Substitutions in an antibody Fv against VirB7

The target is the type IV secretion system putative lipoprotein VirB7.

Target sequence: MKKILMLTLFVAALSGCSSMQNTSGSDVVSLTGNLQKMGITTYQYGTHTINSGGRPYALKSSSLNLDTYLDKQVSLKGTKVSGYPVEGGPELIEVSEVIVK

Starting Fv, numbered sequentially along each chain: VH: EVQLLESGGGVVQPGGSLRLSCAASGFTISNYNMNWVRQAPGRGLEWVSAIRAIDGSIYYADSVKGRFTISRDNSKNTLYLQMNSLRAEDTAVYYCAKDGYDSGKPFDEEEMAYWGQGTLVTVSS VL: DIVMTQSPLSLPVTPGEPASISCRSSQSVYQFFGYTLLDWYLQKPGQSPQLLIYLVSNRFSGVPDRFSGSGSGTDFTLKISRVEAEDVGVYYCMQINKDSITFGQGTRLEIK

All structures and binding effects here are inferred by computation, not measured.

Flag on heavy-chain Y59D with light-chain Y30F: a predicted affinity loss. Heavy-chain Tyr59 originally rests on target Gly39 and Ile40, while light-chain Tyr30 has no steady contact. The variant cannot be docked reliably. Replacing a ring with a charge beside Ile40 may be responsible, but the substitutions are not separated.

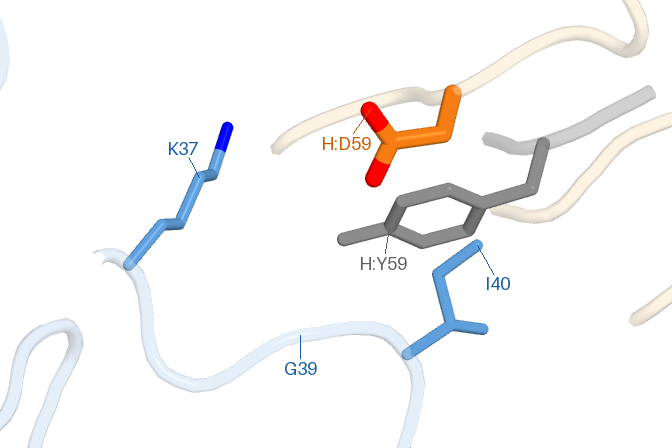
Heavy-chain Y59D, old side chain gray and new orange, with target Lys37, Gly39 and Ile40 in blue. The close-ups each come from a single predicted structure, whose polar contacts are dashed; some don't hold up in repeat predictions, and the text doesn't count them.

Trying heavy-chain Y59E/D108S/E111F leaves modelled binding about steady, and the starting design remains the incumbent. Glu59 keeps target Ile40 but loses Gly39, and Ser108 preserves the backbone hydrogen bond with target Thr42. Phe111 now meets target Thr41 and Thr42, perhaps offsetting the lost tyrosine.

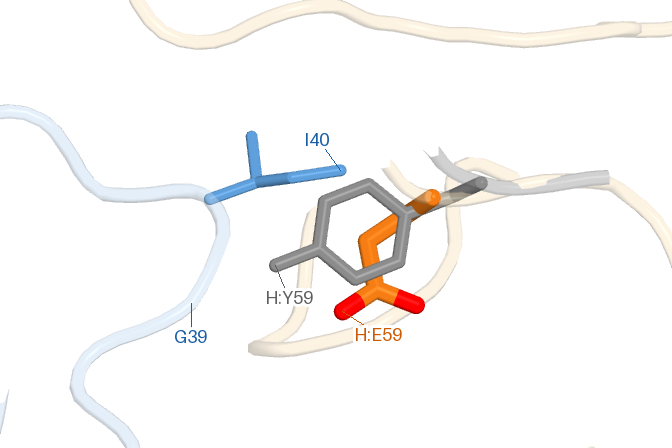
Heavy-chain Y59E with target Gly39 and Ile40.

Under heavy-chain F107D, the interaction is expected to be largely unaffected. Phe107 lies against target Tyr43, whereas Asp107 meets target Lys3, so the ring seems dispensable in this pose. The incumbent stays.

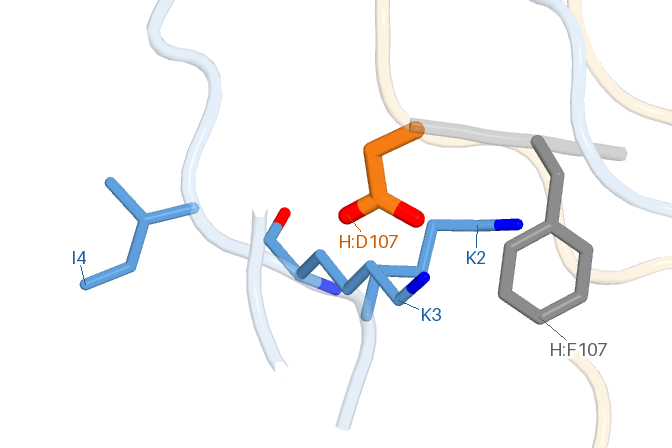
Heavy-chain F107D with target Lys2, Lys3 and Ile4, the old binder overlaid on the new pose.

Flag on heavy-chain S57F with light-chain I96V: little predicted change, so neither is kept. Phe57 leans on target Lys37, which serine only grazed, and the smaller Val96 still reaches target Ile40. The added packing brings no net benefit.

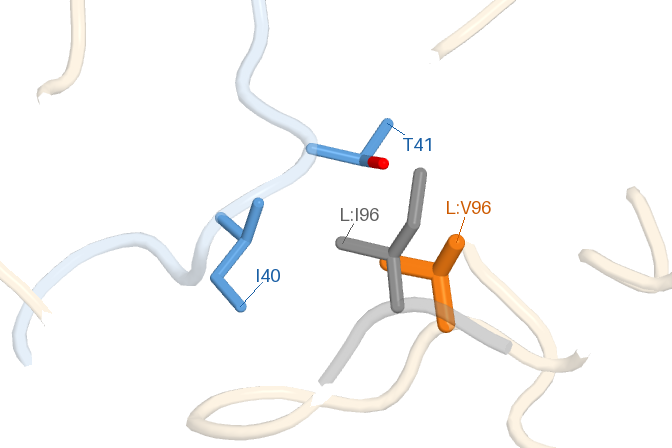
Light-chain I96V with target Ile40 and Thr41.

Trying heavy-chain R52S holds binding roughly level, per the model, and the incumbent stands. Arg52 contacts target Met38 and hydrogen-bonds to the Tyr43 backbone, while serine only brushes target Thr42. New packing elsewhere, including heavy-chain Ile54 against target Gln44, may compensate.

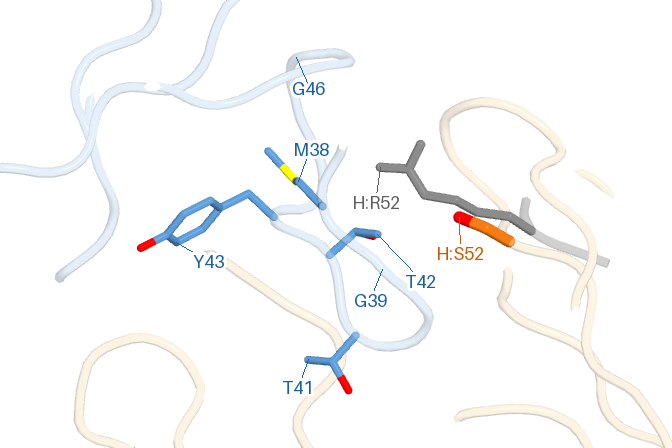
Heavy-chain R52S with target Met38, Thr42 and Tyr43.

Under heavy-chain G104T with light-chain I96T, the interaction is predicted to be favoured, and this variant becomes the incumbent. Thr104 only skims target Val86 and Glu87, and Thr96 retains target Ile40. The gain may be indirect: heavy-chain Asp102 and Lys105 form backbone hydrogen bonds to target Gln44, and Lys105 makes a salt bridge with Glu87. Neither substitution can be credited alone.

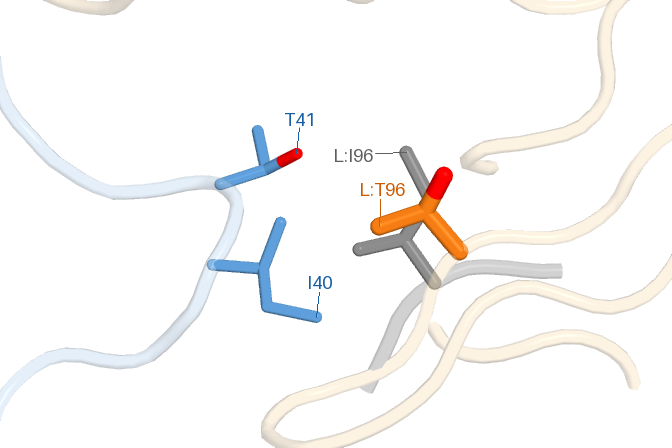
Light-chain I96T with target Ile40 and Thr41.

Flag on heavy-chain F107Y: a computed affinity loss. The ring keeps target Tyr43 but leaves Thr41, the pose moves, and the salt bridge to target Glu87 breaks. Since aspartate was tolerated here earlier, this rearrangement is a likelier cause than polarity itself.

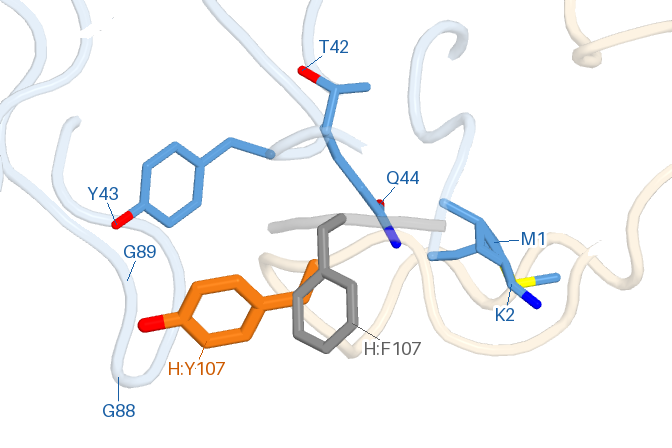
Heavy-chain F107Y with target Thr42, Tyr43, Gln44, Gly88 and Gly89.

Trying light-chain F32L raises modelled binding, and the substitution is carried forward. Leucine keeps target Tyr43 and trades Thr42 for Thr41. In the shifted pose, heavy-chain Asn33 and Arg52 hydrogen-bond to the target backbone at Thr41, and Arg52 also at Tyr43. The smaller side chain may permit this fit, which apparently outweighs losing the salt bridge to target Glu87.

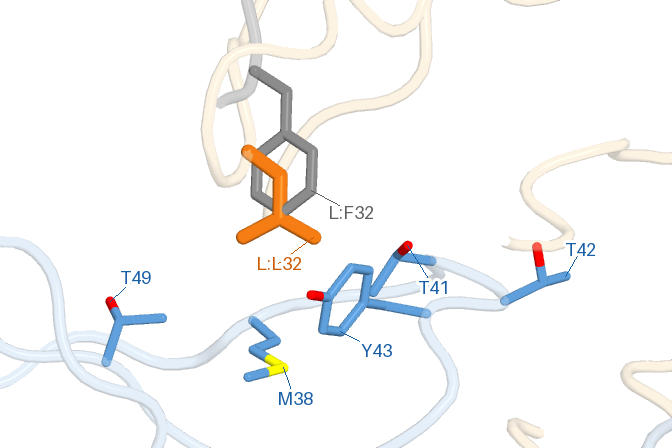
Light-chain F32L with target Thr41, Thr42 and Tyr43.

Under light-chain T96D, the interaction is expected to be strongly disfavoured. Aspartate still touches target Ile40, but hydrogen bonds from heavy-chain Glu109 to target Thr41 and light-chain Lys98 to target Gln36 disappear. Isoleucine, valine and threonine all fit here, suggesting that a charge against hydrophobic Ile40 is costly.

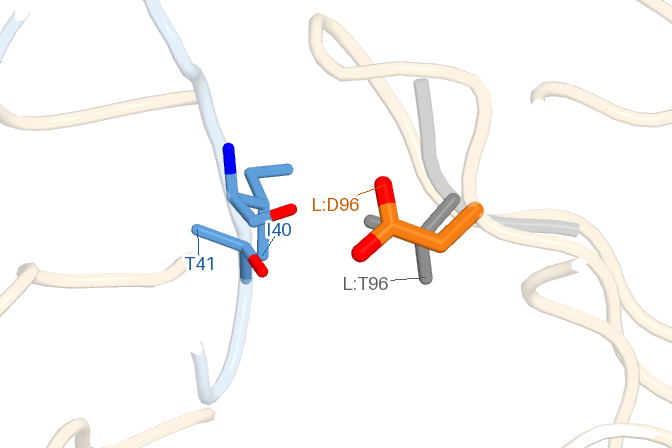
Light-chain T96D with target Ile40 and Thr41.

Flag on heavy-chain D55H/Y59I with light-chain K98Y: a large predicted affinity loss. In the incumbent, Asp55 meets target Thr47, Tyr59 covers target Gly39 and Ile40, and Lys98 hydrogen-bonds to target Gln36. With all three changed and no dependable pose, the damage cannot be apportioned.

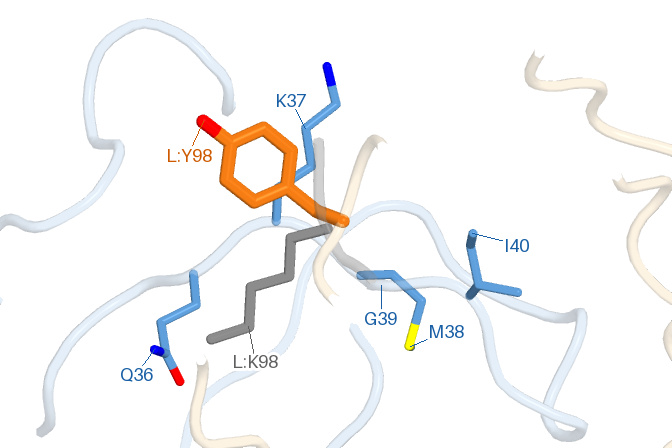
Light-chain K98Y with target Gln36 through Ile40.

Trying heavy-chain S103V/K105R/E111D improves binding, per the model, giving a new incumbent. Positions 103 and 105 make no steady target contact before or after. The shorter Asp111 still grazes target Ile40 and Thr42, though no longer Thr41. These contacts do not explain the gain.

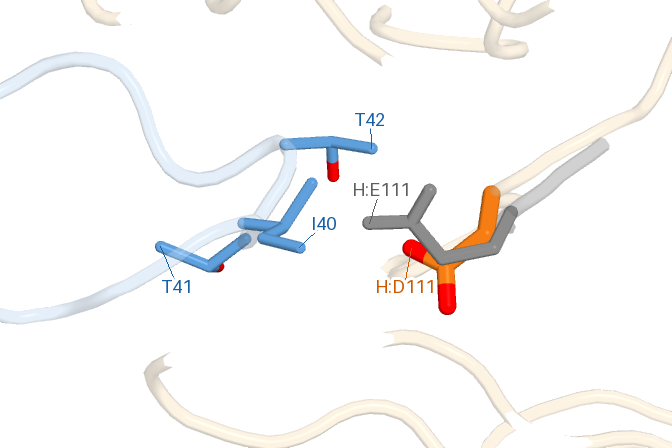
Heavy-chain E111D with target Ile40, Thr41 and Thr42.

Under heavy-chain P106K, the interaction is predicted to be disfavoured. Pro106 sits against target Val86, while lysine finds no lasting partner. The pose changes, separating heavy-chain Tyr101 from target Gln44 and heavy-chain Phe107 from target Tyr43. Proline's rigidity may help hold CDR-H3 in shape.

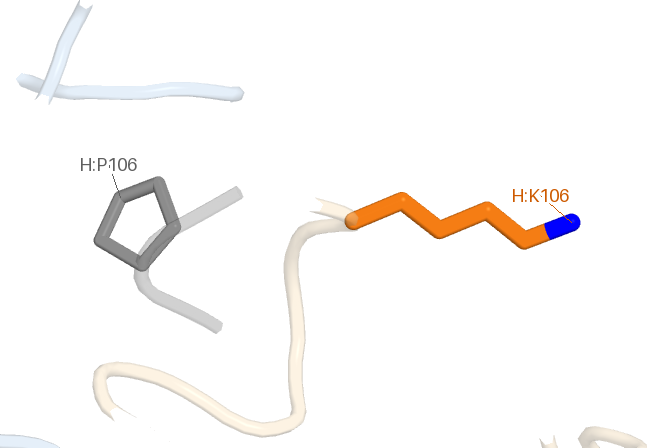
Heavy-chain P106K, the old binder overlaid on the new pose, with no target residue near enough to draw.

Flag on heavy-chain Y59M: a large computed affinity loss. This substitution isolates the tyrosine over target Gly39 and Ile40, and no reliable pose emerges. A flat ring may suit the exposed backbone at glycine better than a flexible chain does, although glutamate was tolerated earlier alongside other changes.

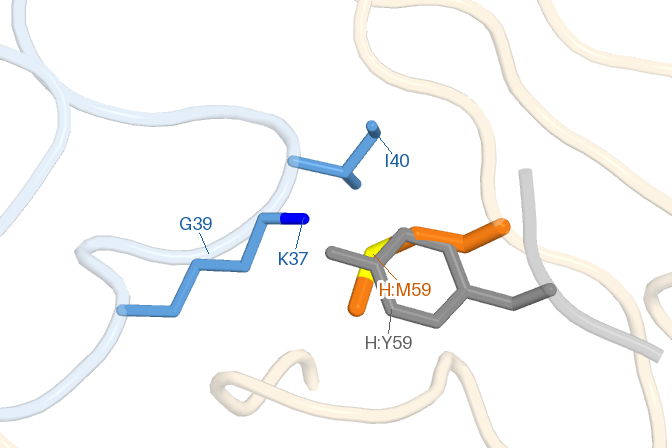
Heavy-chain Y59M with target Lys37, Gly39 and Ile40.

Trying heavy-chain Y32W makes modelled binding drop sharply. Tyr32 only brushes target Gln44, and tryptophan makes no steady contact. Heavy-chain Asn31 loses its backbone hydrogen bond to Gln44, and heavy-chain Glu109 its bond to target Thr42. The larger ring probably disturbs nearby loops.

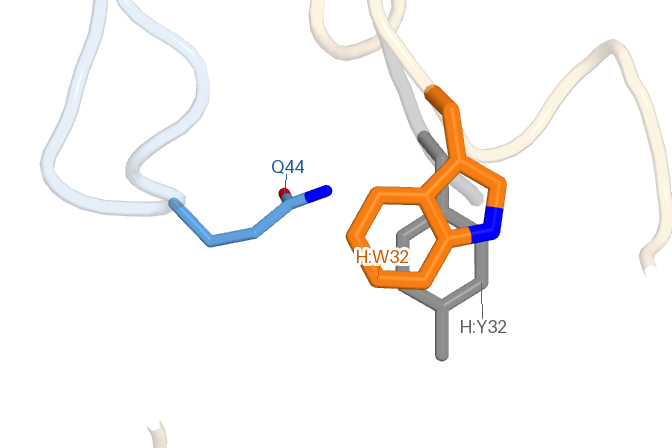
Heavy-chain Y32W with target Gln44.

Under heavy-chain R52L/D99N/Y101D, the interaction is expected to be disfavoured. Arg52 by now hydrogen-bonds to the target backbone at Thr41, Tyr43 and Gly46, which a leucine side chain cannot do, and Leu52 rests on target Ile40 instead. Asn99 keeps target Thr42, but Asp101 loses target Gln44 and the pose shifts. Either loss could contribute.

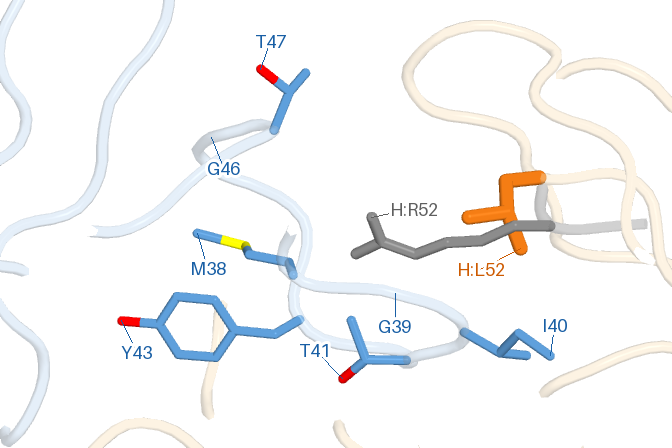
Heavy-chain R52L with target Met38, Ile40, Thr41, Tyr43 and Gly46.

Flag on heavy-chain A50L/S57L: a steep predicted fall in affinity. Ala50 lightly touches target Ile40, as Ser57 does target Lys37, and the variant has no trustworthy pose. Position 57 accepted phenylalanine earlier, so crowding at 50 is the likelier, though unproven, cause.

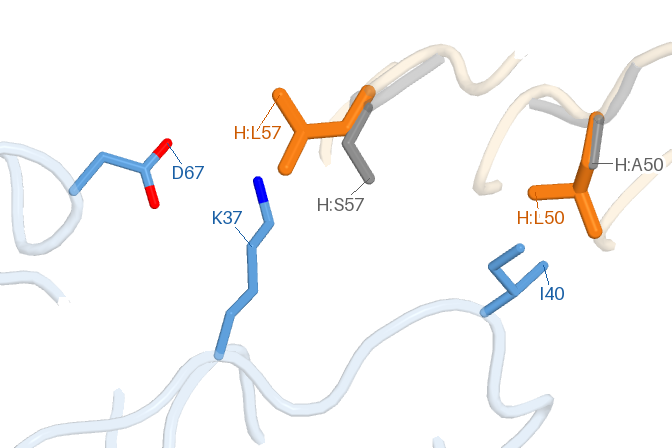
Heavy-chain A50L/S57L overlaid on the earlier design's pose, with target Lys37, Ile40 and Asp67.

Trying heavy-chain A50T with light-chain L37V lowers binding greatly, per the model. Thr50 presses on target Ile40, which alanine only grazed, and Val37 newly reaches target Thr41. However, heavy-chain Asn31 and Tyr101 lose target Gln44, and heavy-chain Glu109 loses its hydrogen bond to Thr41. The added packing seems to displace more useful contacts.

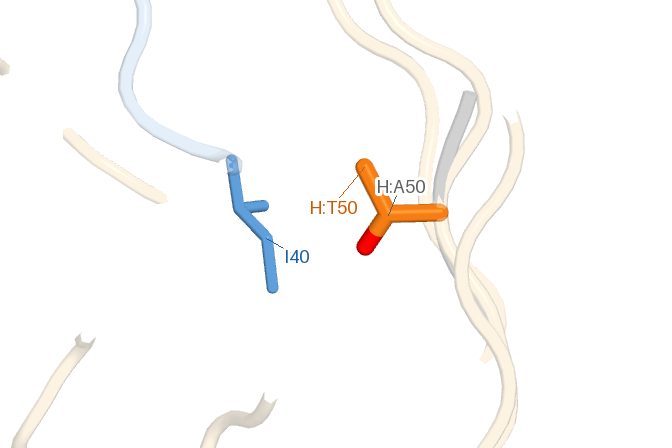
Heavy-chain A50T with target Ile40, the old binder overlaid on the new pose.

The best design carries heavy-chain S103V/G104T/K105R/E111D and light-chain F32L/I96T. It is predicted to bind far better than the starting Fv, with moderate confidence in the modelled interface.

Final sequence: VH: EVQLLESGGGVVQPGGSLRLSCAASGFTISNYNMNWVRQAPGRGLEWVSAIRAIDGSIYYADSVKGRFTISRDNSKNTLYLQMNSLRAEDTAVYYCAKDGYDVTRPFDEEDMAYWGQGTLVTVSS VL: DIVMTQSPLSLPVTPGEPASISCRSSQSVYQLFGYTLLDWYLQKPGQSPQLLIYLVSNRFSGVPDRFSGSGSGTDFTLKISRVEAEDVGVYYCMQTNKDSITFGQGTRLEIK

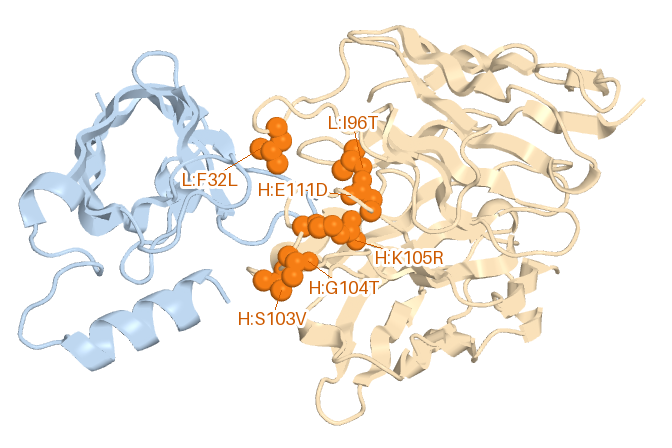
The final complex, target pale blue and binder pale orange, with side chains that differ from the start as orange spheres.

The predictions favour a binder that grips the target loop from Met38 to Gly46. Target Ile40 suits uncharged neighbours: the rings of heavy-chain Trp47 and Tyr59, light-chain Ile101, and a branched residue such as threonine at light-chain 96. The loop's polar groups take hydrogen bonds from heavy-chain Asn33, Arg52 and Glu109, while heavy-chain Asn31 and Tyr101 hold target Gln44. Heavy-chain Phe107 and light-chain Phe33 supply aromatic packing around target Tyr43 and Pro90. Leucine is preferred to phenylalanine at light-chain 32, and proline to lysine at heavy-chain 106.

The predictions argue against aspartate at light-chain 96 and, in the heavy chain, against methionine at 59, tyrosine at 107, tryptophan at 32 and probably anything larger than alanine at 50. Several unfavourable variants lose contacts with target Gln44, so preserving those looks more valuable than adding packing elsewhere.